The target is the thiamine biosynthesis protein ThiS from Myxococcota.

Target sequence: MGLRLACRPLKPIDARRAREYAKHAMPSVHLTRHLYTFFPHLEGQHLIVEASTAGEVVAALEKLAPGIGFYICDERGRLRTHVNIFVGKQMIRDRKGLTDAVAADDEVHILQALSGG

Starting minibinder: DEKRLKNMFEYLEEQIEFVQKMAKKSGKGDKKKIAKMLKQLKNSFLDQYGKDPDSKEVIKEYDKRSEEILKKLQ

A model of the two together, with the target as the first chain:
Amino acid sequence: MGLRLACRPLKPIDARRAREYAKHAMPSVHLTRHLYTFFPHLEGQHLIVEASTAGEVVAALEKLAPGIGFYICDERGRLRTHVNIFVGKQMIRDRKGLTDAVAADDEVHILQALSGG
Amino acid sequence: DEKRLKNMFEYLEEQIEFVQKMAKKSGKGDKKKIAKMLKQLKNSFLDQYGKDPDSKEVIKEYDKRSEEILKKLQ
Repeated sequence: MGLRLACRPLKPIDARRAREYAKHAMPSVHLTRHLYTFFPHLEGQHLIVEASTAGEVVAALEKLAPGIGFYICDERGRLRTHVNIFVGKQMIRDRKGLTDAVAADDEVHILQALSGG
Repeated sequence: DEKRLKNMFEYLEEQIEFVQKMAKKSGKGDKKKIAKMLKQLKNSFLDQYGKDPDSKEVIKEYDKRSEEILKKLQ
């Protein structure tokens, strides 16, 4: 008897809206200033990418500016020790897999010390 | 040396500007979150530059700027 109710109440308010959320994760991305020395065409642009994790943000940036991923991650895809990524006010926790979630209205900040590659 | 010190202060300035931007959006209710961000960034700076003796001067300035930010949030 109660199982019938459990199946029905979980019908999403709007399944289209739930898919739209996952499909349209379009965070804005803010880069450390010295990256514009190497990628000047990004300077002054409002960078919005289709990504739902920190790793997807980096991959999307690589498509916009080939070579930029090397400044952010090492050759194994791990965040470089001198680079930090914030999703809003939260520093990402998974520096190796970059699995931290990013929502549609998030601002992603990539901060990088100048002394490292 | 002069270039390395300049780089450390430039990184400090960028971190402070980032936190100031987030603090403006947060209002007074997010003081603990802003304090956490400042601590995380300080630890990241120490991981990168902590062995450089010149970093002590930069950390003193960072701590001063951090206190000013938090004071405005009450």

Every structure and binding outcome here is a computed prediction, and none is a measurement.

## Variant 1

With K33→D/Q48→Y/Y49→F/K72→E in place, the target is predicted to be engaged about as well as by the starting design, which remains the parent. Binder D33 loses the hydrogen bond to target Q90 but still meets target K89. The new rings at 48 and 49 lie against target H82 and A113, respectively, and position 72 stays off the interface.

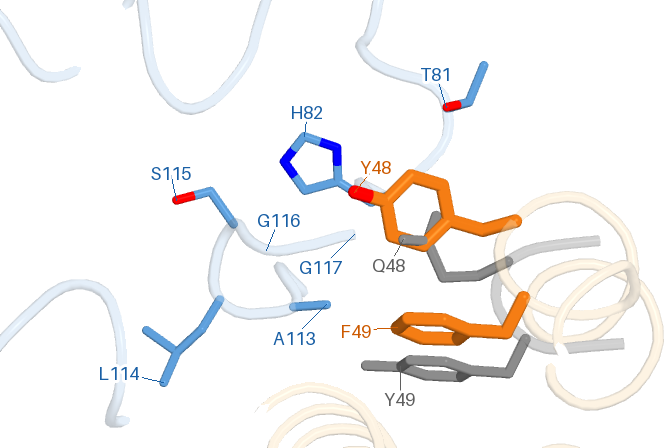
Q48→Y/Y49→F near target H82 and A113, with old side chains gray, new ones orange and target residues blue. Throughout, dashed lines are the polar contacts of just the one model drawn; a bond that most other predictions lack is treated as absent in the text.

## Variant 2

The S26→N/K33→E/Y49→H variant's affinity is estimated to be lower than the parent's. Binder N26 drops the hydrogen bond to target K89, and H49 gives up target A113, only grazing target H82. A new salt bridge from binder E33 to target K89 apparently cannot compensate.

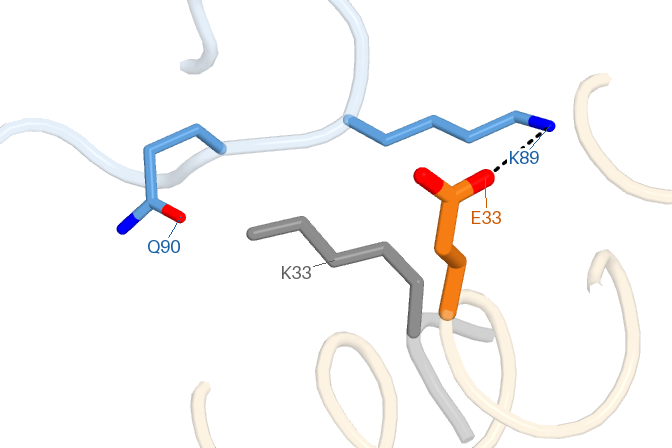
K33→E beside target K89 and Q90.

## Variant 3

The predicted effect of Q15→A/K33→A/I59→L on binding is an improvement, and this variant becomes the parent. Binder A15 and A33 only brush target L111 and K89, respectively, and L59 makes no lasting contact. Elsewhere, binder M22 reaches target G88 and binder Q48 gains a hydrogen bond to target H82, so the benefit may be indirect.

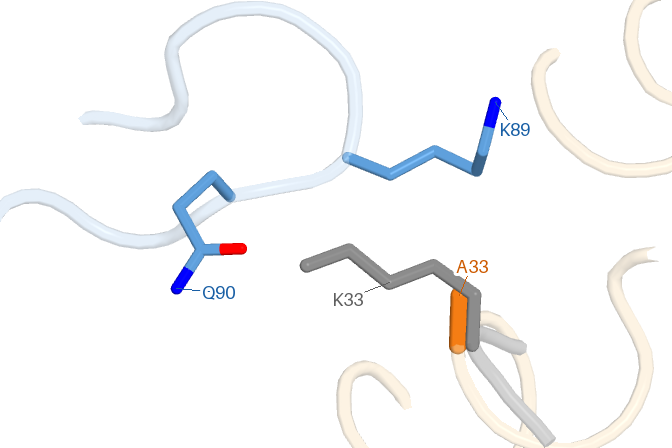
K33→A beside target K89 and Q90.

## Variant 4

When introduced into the parent, N7→G/E14→D/M22→S/Y49→M impairs modelled binding. Binder G7 nearly loses target L114, S22 no longer reaches target G88, and M49 trades target A113 and L114 for S115. Binder D14 gains a salt bridge to target R33, but the thinner packing elsewhere may outweigh it.

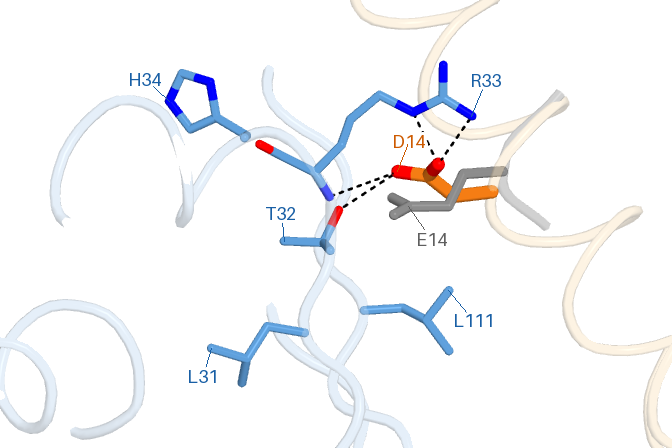
E14→D beside target T32 and R33.

## Variant 5

The computed interaction between the target and the K3→Q/L41→N/S44→M/Q48→T variant benefits, and all four mutations carry forward. On helix 2, binder S44 offers only a hydrogen bond to target N84, whereas the long, flexible M44 spreads across target T81, H82, V83, N84 and A113. Binder T48 keeps the hydrogen bond to target H82, N41 still meets target F86, and Q3 loosens from target G117. The methionine's packing is a plausible cause, though it is not tested alone.

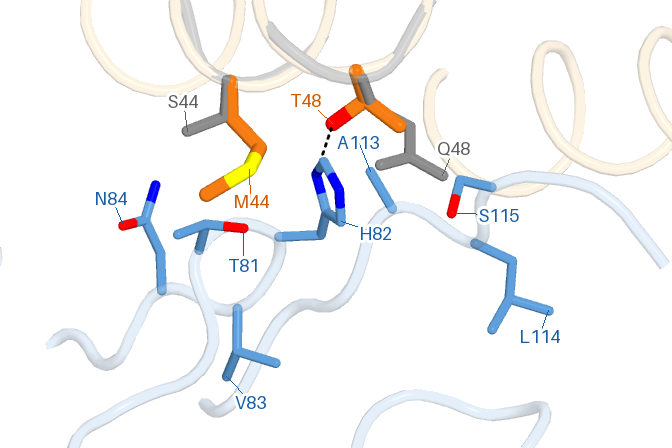
S44→M/Q48→T with target T81, H82, V83, N84 and A113.

## Variant 6

With F18→W/D30→N/I34→V in place, predicted engagement is far worse than the parent's, and no reliable complex emerges. In the parent, binder F18 sits against target F86, H109 and L111, while D30 and I34 hold target K89. A bulkier ring and a lost negative charge could disturb both patches.

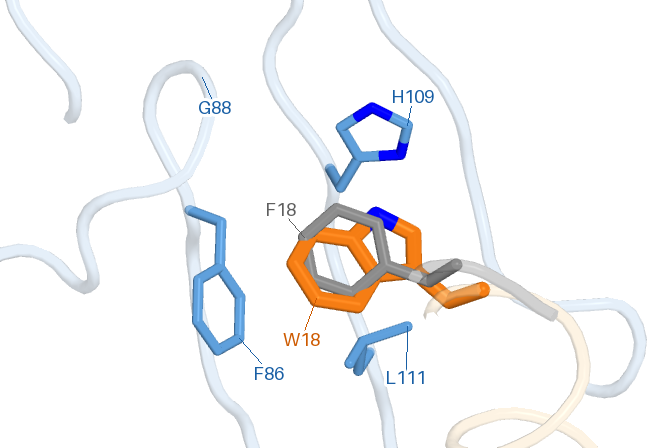
F18→W near target F86, H109 and L111.

## Variant 7

The E17→S/F18→A/Y49→N variant's affinity is estimated to be far below the parent's. Binder S17 loses the salt bridge to target R33, and A18 retains target H109 but not F86 or L111. Binder N49 hydrogen-bonds to the target backbone at L114 and G116 without the tyrosine's packing, suggesting that polar contacts are a poor substitute for the lost rings.

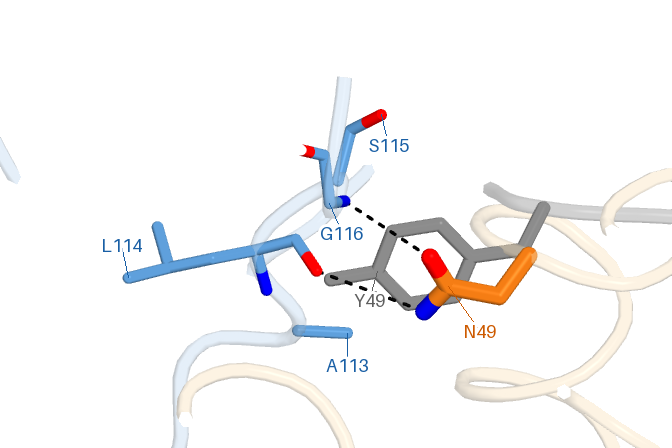
Y49→N along target A113 to G116.

## Variant 8

The computed effect of Y11→L/E17→A/A33→E/N41→D on binding is a large reduction, and the binder cannot be placed with confidence. The mutations remove the ring that covers target Q112 and A113 and an acid that pairs with target R33. They also put a charge where the parent meets target F86, which could be costly to bury.

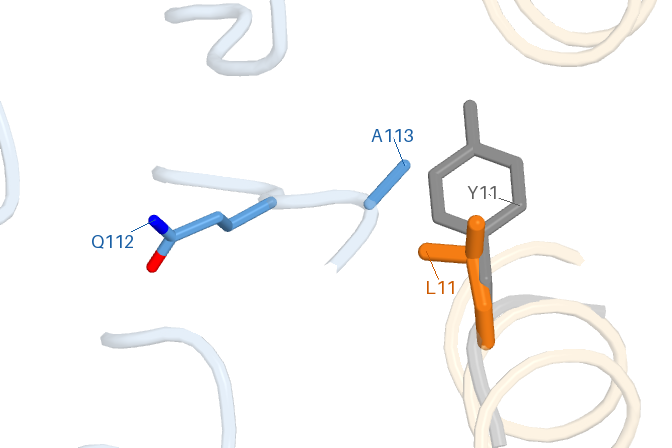
Y11→L near target Q112 and A113, with the variant laid onto the parent's pose.

## Variant 9

Introducing Q3→N/E14→P/A33→V severely impairs predicted binding, leaving no dependable pose. The parent's E14 hydrogen-bonds to target T32 and the backbone of target R33, while positions 3 and 33 hardly touch the target. Proline is the likeliest cause, since it removes the carboxylate and may distort helix 1.

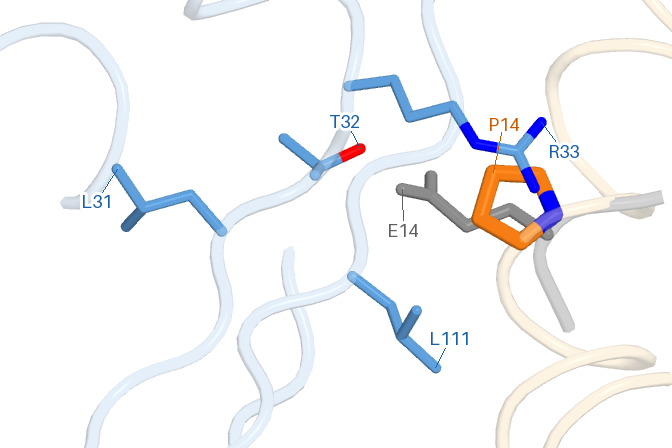
E14→P near target T32 and R33, overlaid on the parent's pose.

## Variant 10

The modelled interaction with the S26→A/N41→D/Y49→H variant suffers heavily, and its placement is uncertain. Alanine cannot make the hydrogen bond from binder S26 to target K89, and histidine replaces the tyrosine lying on target A113 and L114. Aspartate again occupies a position facing the nonpolar target F86.

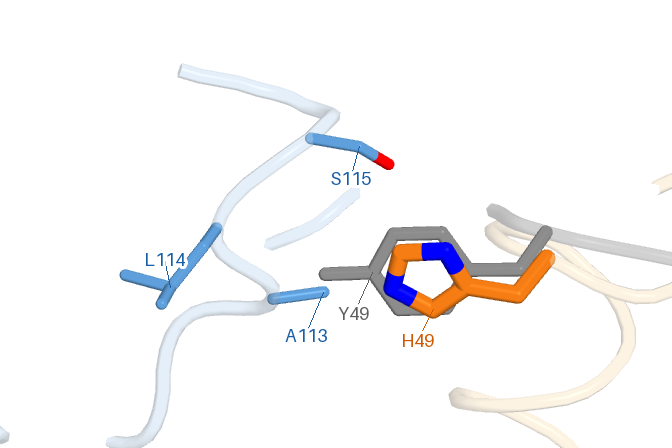
Y49→H near target A113, L114 and S115.

## Variant 11

With E14→D/M44→S/T48→L in place, the target is predicted to be engaged far worse than by the parent. Binder S44 exchanges the methionine's broad packing for a hydrogen bond to target N84. Binder D14 gains a salt bridge to target R33 but loses its hydrogen bond to target T32, and L48 cannot hydrogen-bond to target H82. All three losses may contribute.

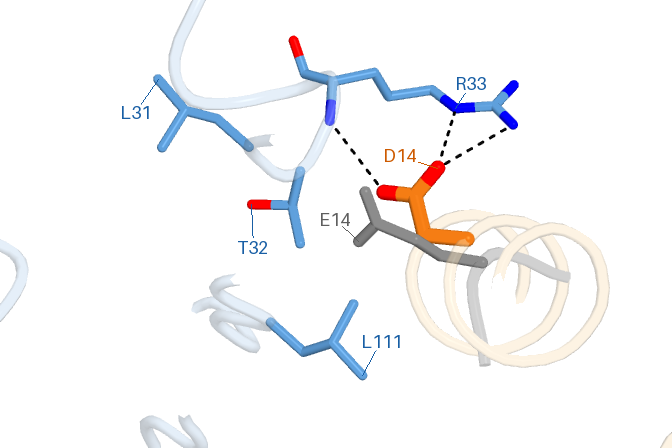
E14→D with target T32, R33 and L111.

## Variant 12

The E14→D/M22→I/T48→Y variant's estimated affinity is lower than the parent's. Binder D14 again loses the hydrogen bond to target T32, and I22 loses target G88. Binder Y48 adds contacts with target L114 and the S115 backbone, but gives up the hydrogen bond to target H82. The link from binder S26 to target K89 also disappears.

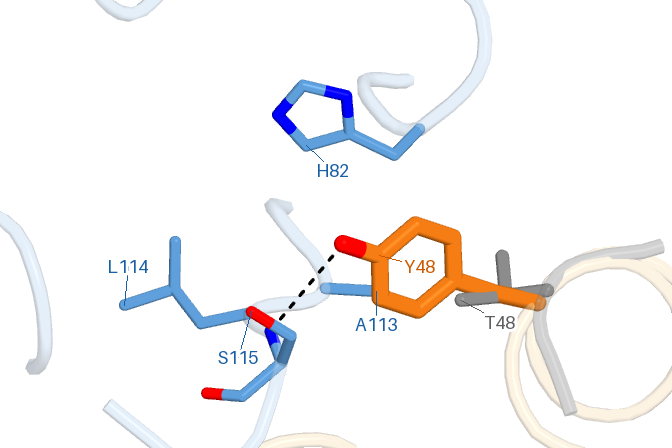
T48→Y with target H82 and A113 to S115.

## Variant 13

The predicted effect of F18→N/S26→E/Q40→W on binding is a steep reduction, and the binder docks differently. Binder N18 now meets target G67 and F70, W40 leaves target M91 for H34, F38, Y71 and L114, and binder E26 has no steady partner. Losing the ring at 18 may release the original arrangement.

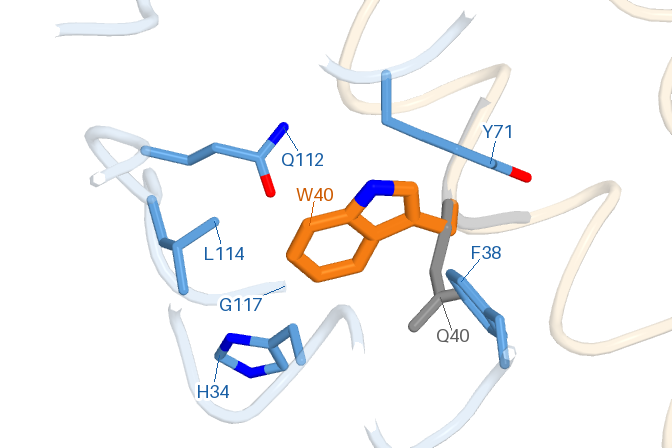
Q40→W with target H34, F38, Y71 and L114, the parent laid onto the new pose.

## Variant 14

When introduced into the parent, D1→S/L12→A/K39→Q improves predicted binding, and this variant becomes the new parent. None of these binder positions touches the target steadily before or after, so the contacts do not explain the gain.

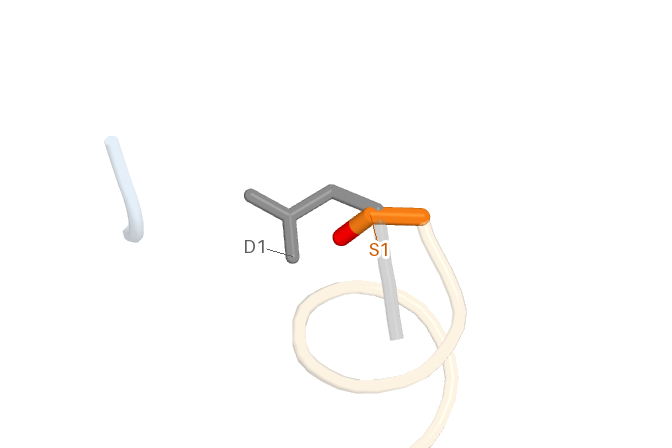
D1→S, with no target residue close enough to draw.

## Variant 15

The computed interaction with the N7→E/Y11→I/Q40→S variant suffers greatly. Binder E7 keeps target L114, but I11 loses target Q112 and S40 leaves target M91. Binder Y49 also stops packing against target A113 and L114. New hydrogen bonds from binder S40 and N41 to target N84 seem unable to offset the lost packing.

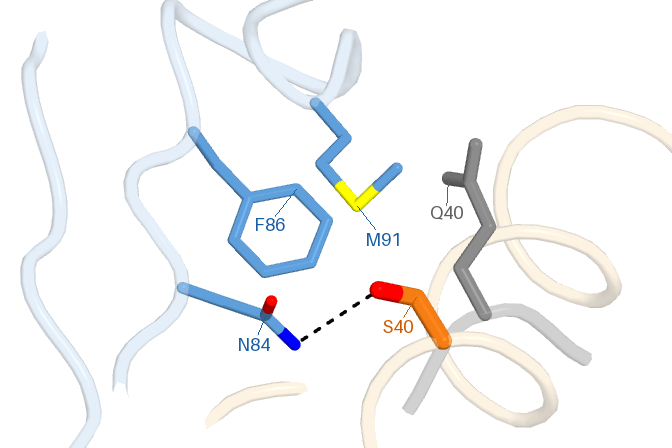
Q40→S with target N84, F86 and M91.

## Variant 16

With E10→Y/F18→Y/K21→N in place, modelled engagement is far worse than the parent's. Binder Y18 hydrogen-bonds to the backbone of target G88 but loses target L111, perhaps because the hydroxyl repositions the ring. Binder N21 reduces the salt bridge with target E107 to a hydrogen bond, and position 10 remains peripheral.

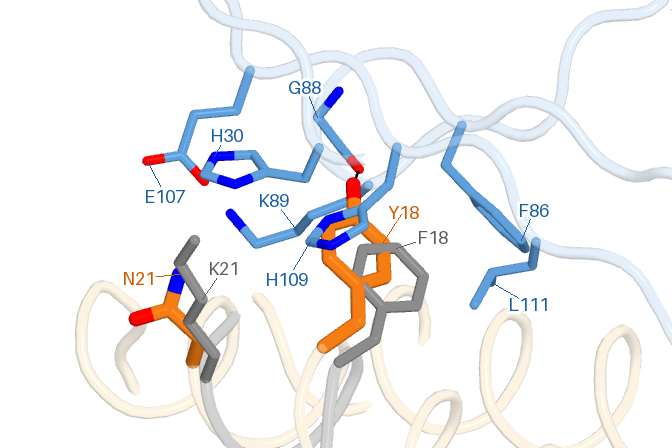
F18→Y/K21→N with target F86, G88, E107, H109 and L111.

## Variant 17

The F18→W/K21→A/M37→Y/N41→D variant's affinity is estimated to be far lower than the parent's, with no trustworthy pose. Binder positions 18, 37 and 41 all touch target F86 in the parent, so two bulky rings and a charge may spoil that fit. Alanine at 21 also cannot pair with target E107.

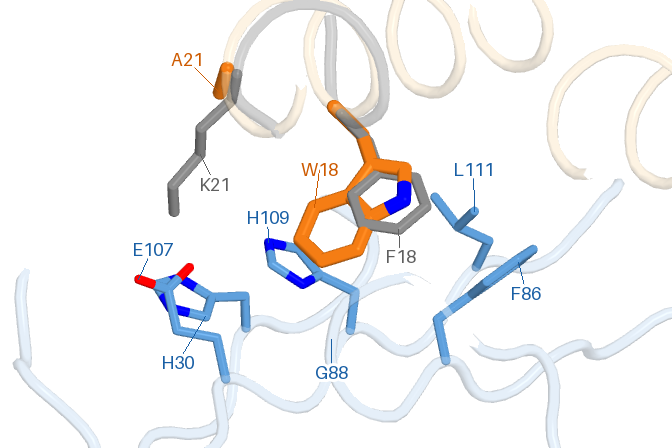
F18→W/K21→A near target F86, E107 and H109, overlaid on the parent's pose.

## Variant 18

The modelled effect of F18→I/D30→E/A33→V/I34→L on binding is a large reduction, and no convincing complex forms. Branched isoleucine lacks the flat face that binder F18 offers target F86, H109 and L111. The other mutations all alter positions near target K89, so the cause remains unresolved.

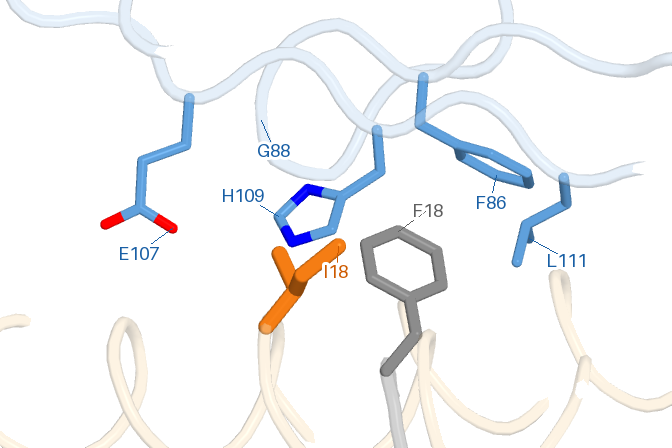
F18→I near target F86, H109 and L111, overlaid on the parent's pose.

## Variant 19

Introducing E10→D/F18→W/M44→N impairs predicted binding. Binder W18 keeps target H109 but shifts from target F86 and L111 toward H30 and E107, suggesting that it fits the nonpolar patch poorly. Binder N44 hydrogen-bonds to target H82 but loses the methionine's other partners, while D10 only grazes target R33.

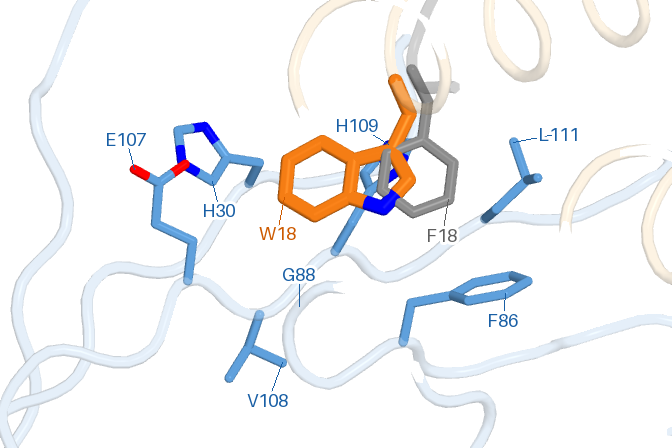
F18→W with target H30, F86, E107, H109 and L111.

## Resulting design

Variant 14 is the best overall and is predicted to bind far better than the start. It carries D1→S/K3→Q/L12→A/Q15→A/K33→A/K39→Q/L41→N/S44→M/Q48→T/I59→L, and its interface is modelled with confidence.

Final sequence: SEQRLKNMFEYAEEAIEFVQKMAKKSGKGDKKAIAKMLQQNKNMFLDTYGKDPDSKEVLKEYDKRSEEILKKLQ

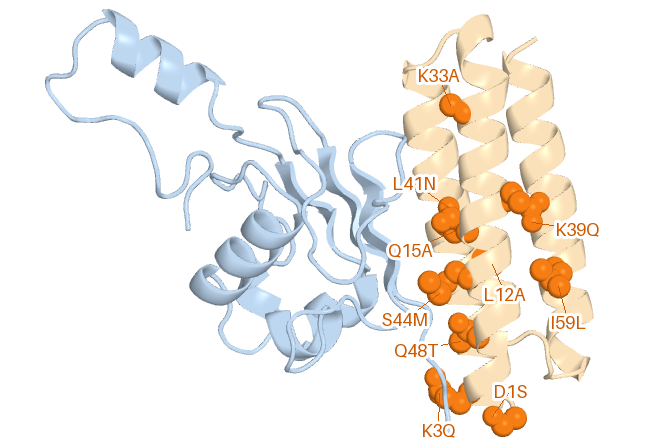
The final complex, with the target pale blue, the binder pale orange and side chains that differ from the start as orange spheres.

## What ThiS wants from a binder

Because mutations always come in groups, preferences at single positions are inferences. The predictions favor a core of close packing: phenylalanine at binder 18 against target F86, H109 and L111, methionine at 44 across target T81 to N84, and tyrosines at 11 and 49 along target Q112 to L114.

Around this core they favor matched polar partners. Binder E14 and E17 pair with target R33, binder K21 and K25 with target E107, and binder S26 and D30 with target K89. Binder E14 and T48 also hydrogen-bond to target T32 and H82, respectively.

The predictions disfavor trading broad packing for isolated hydrogen bonds. Every variant that replaces binder F18, even with another aromatic, fares worse, as does every one with aspartate or proline at 14 or an aliphatic residue at 11. Beside target F86, binder position 41 accepts leucine or neutral asparagine, but aspartate is best avoided, as no variant carrying it there yields a reliable complex.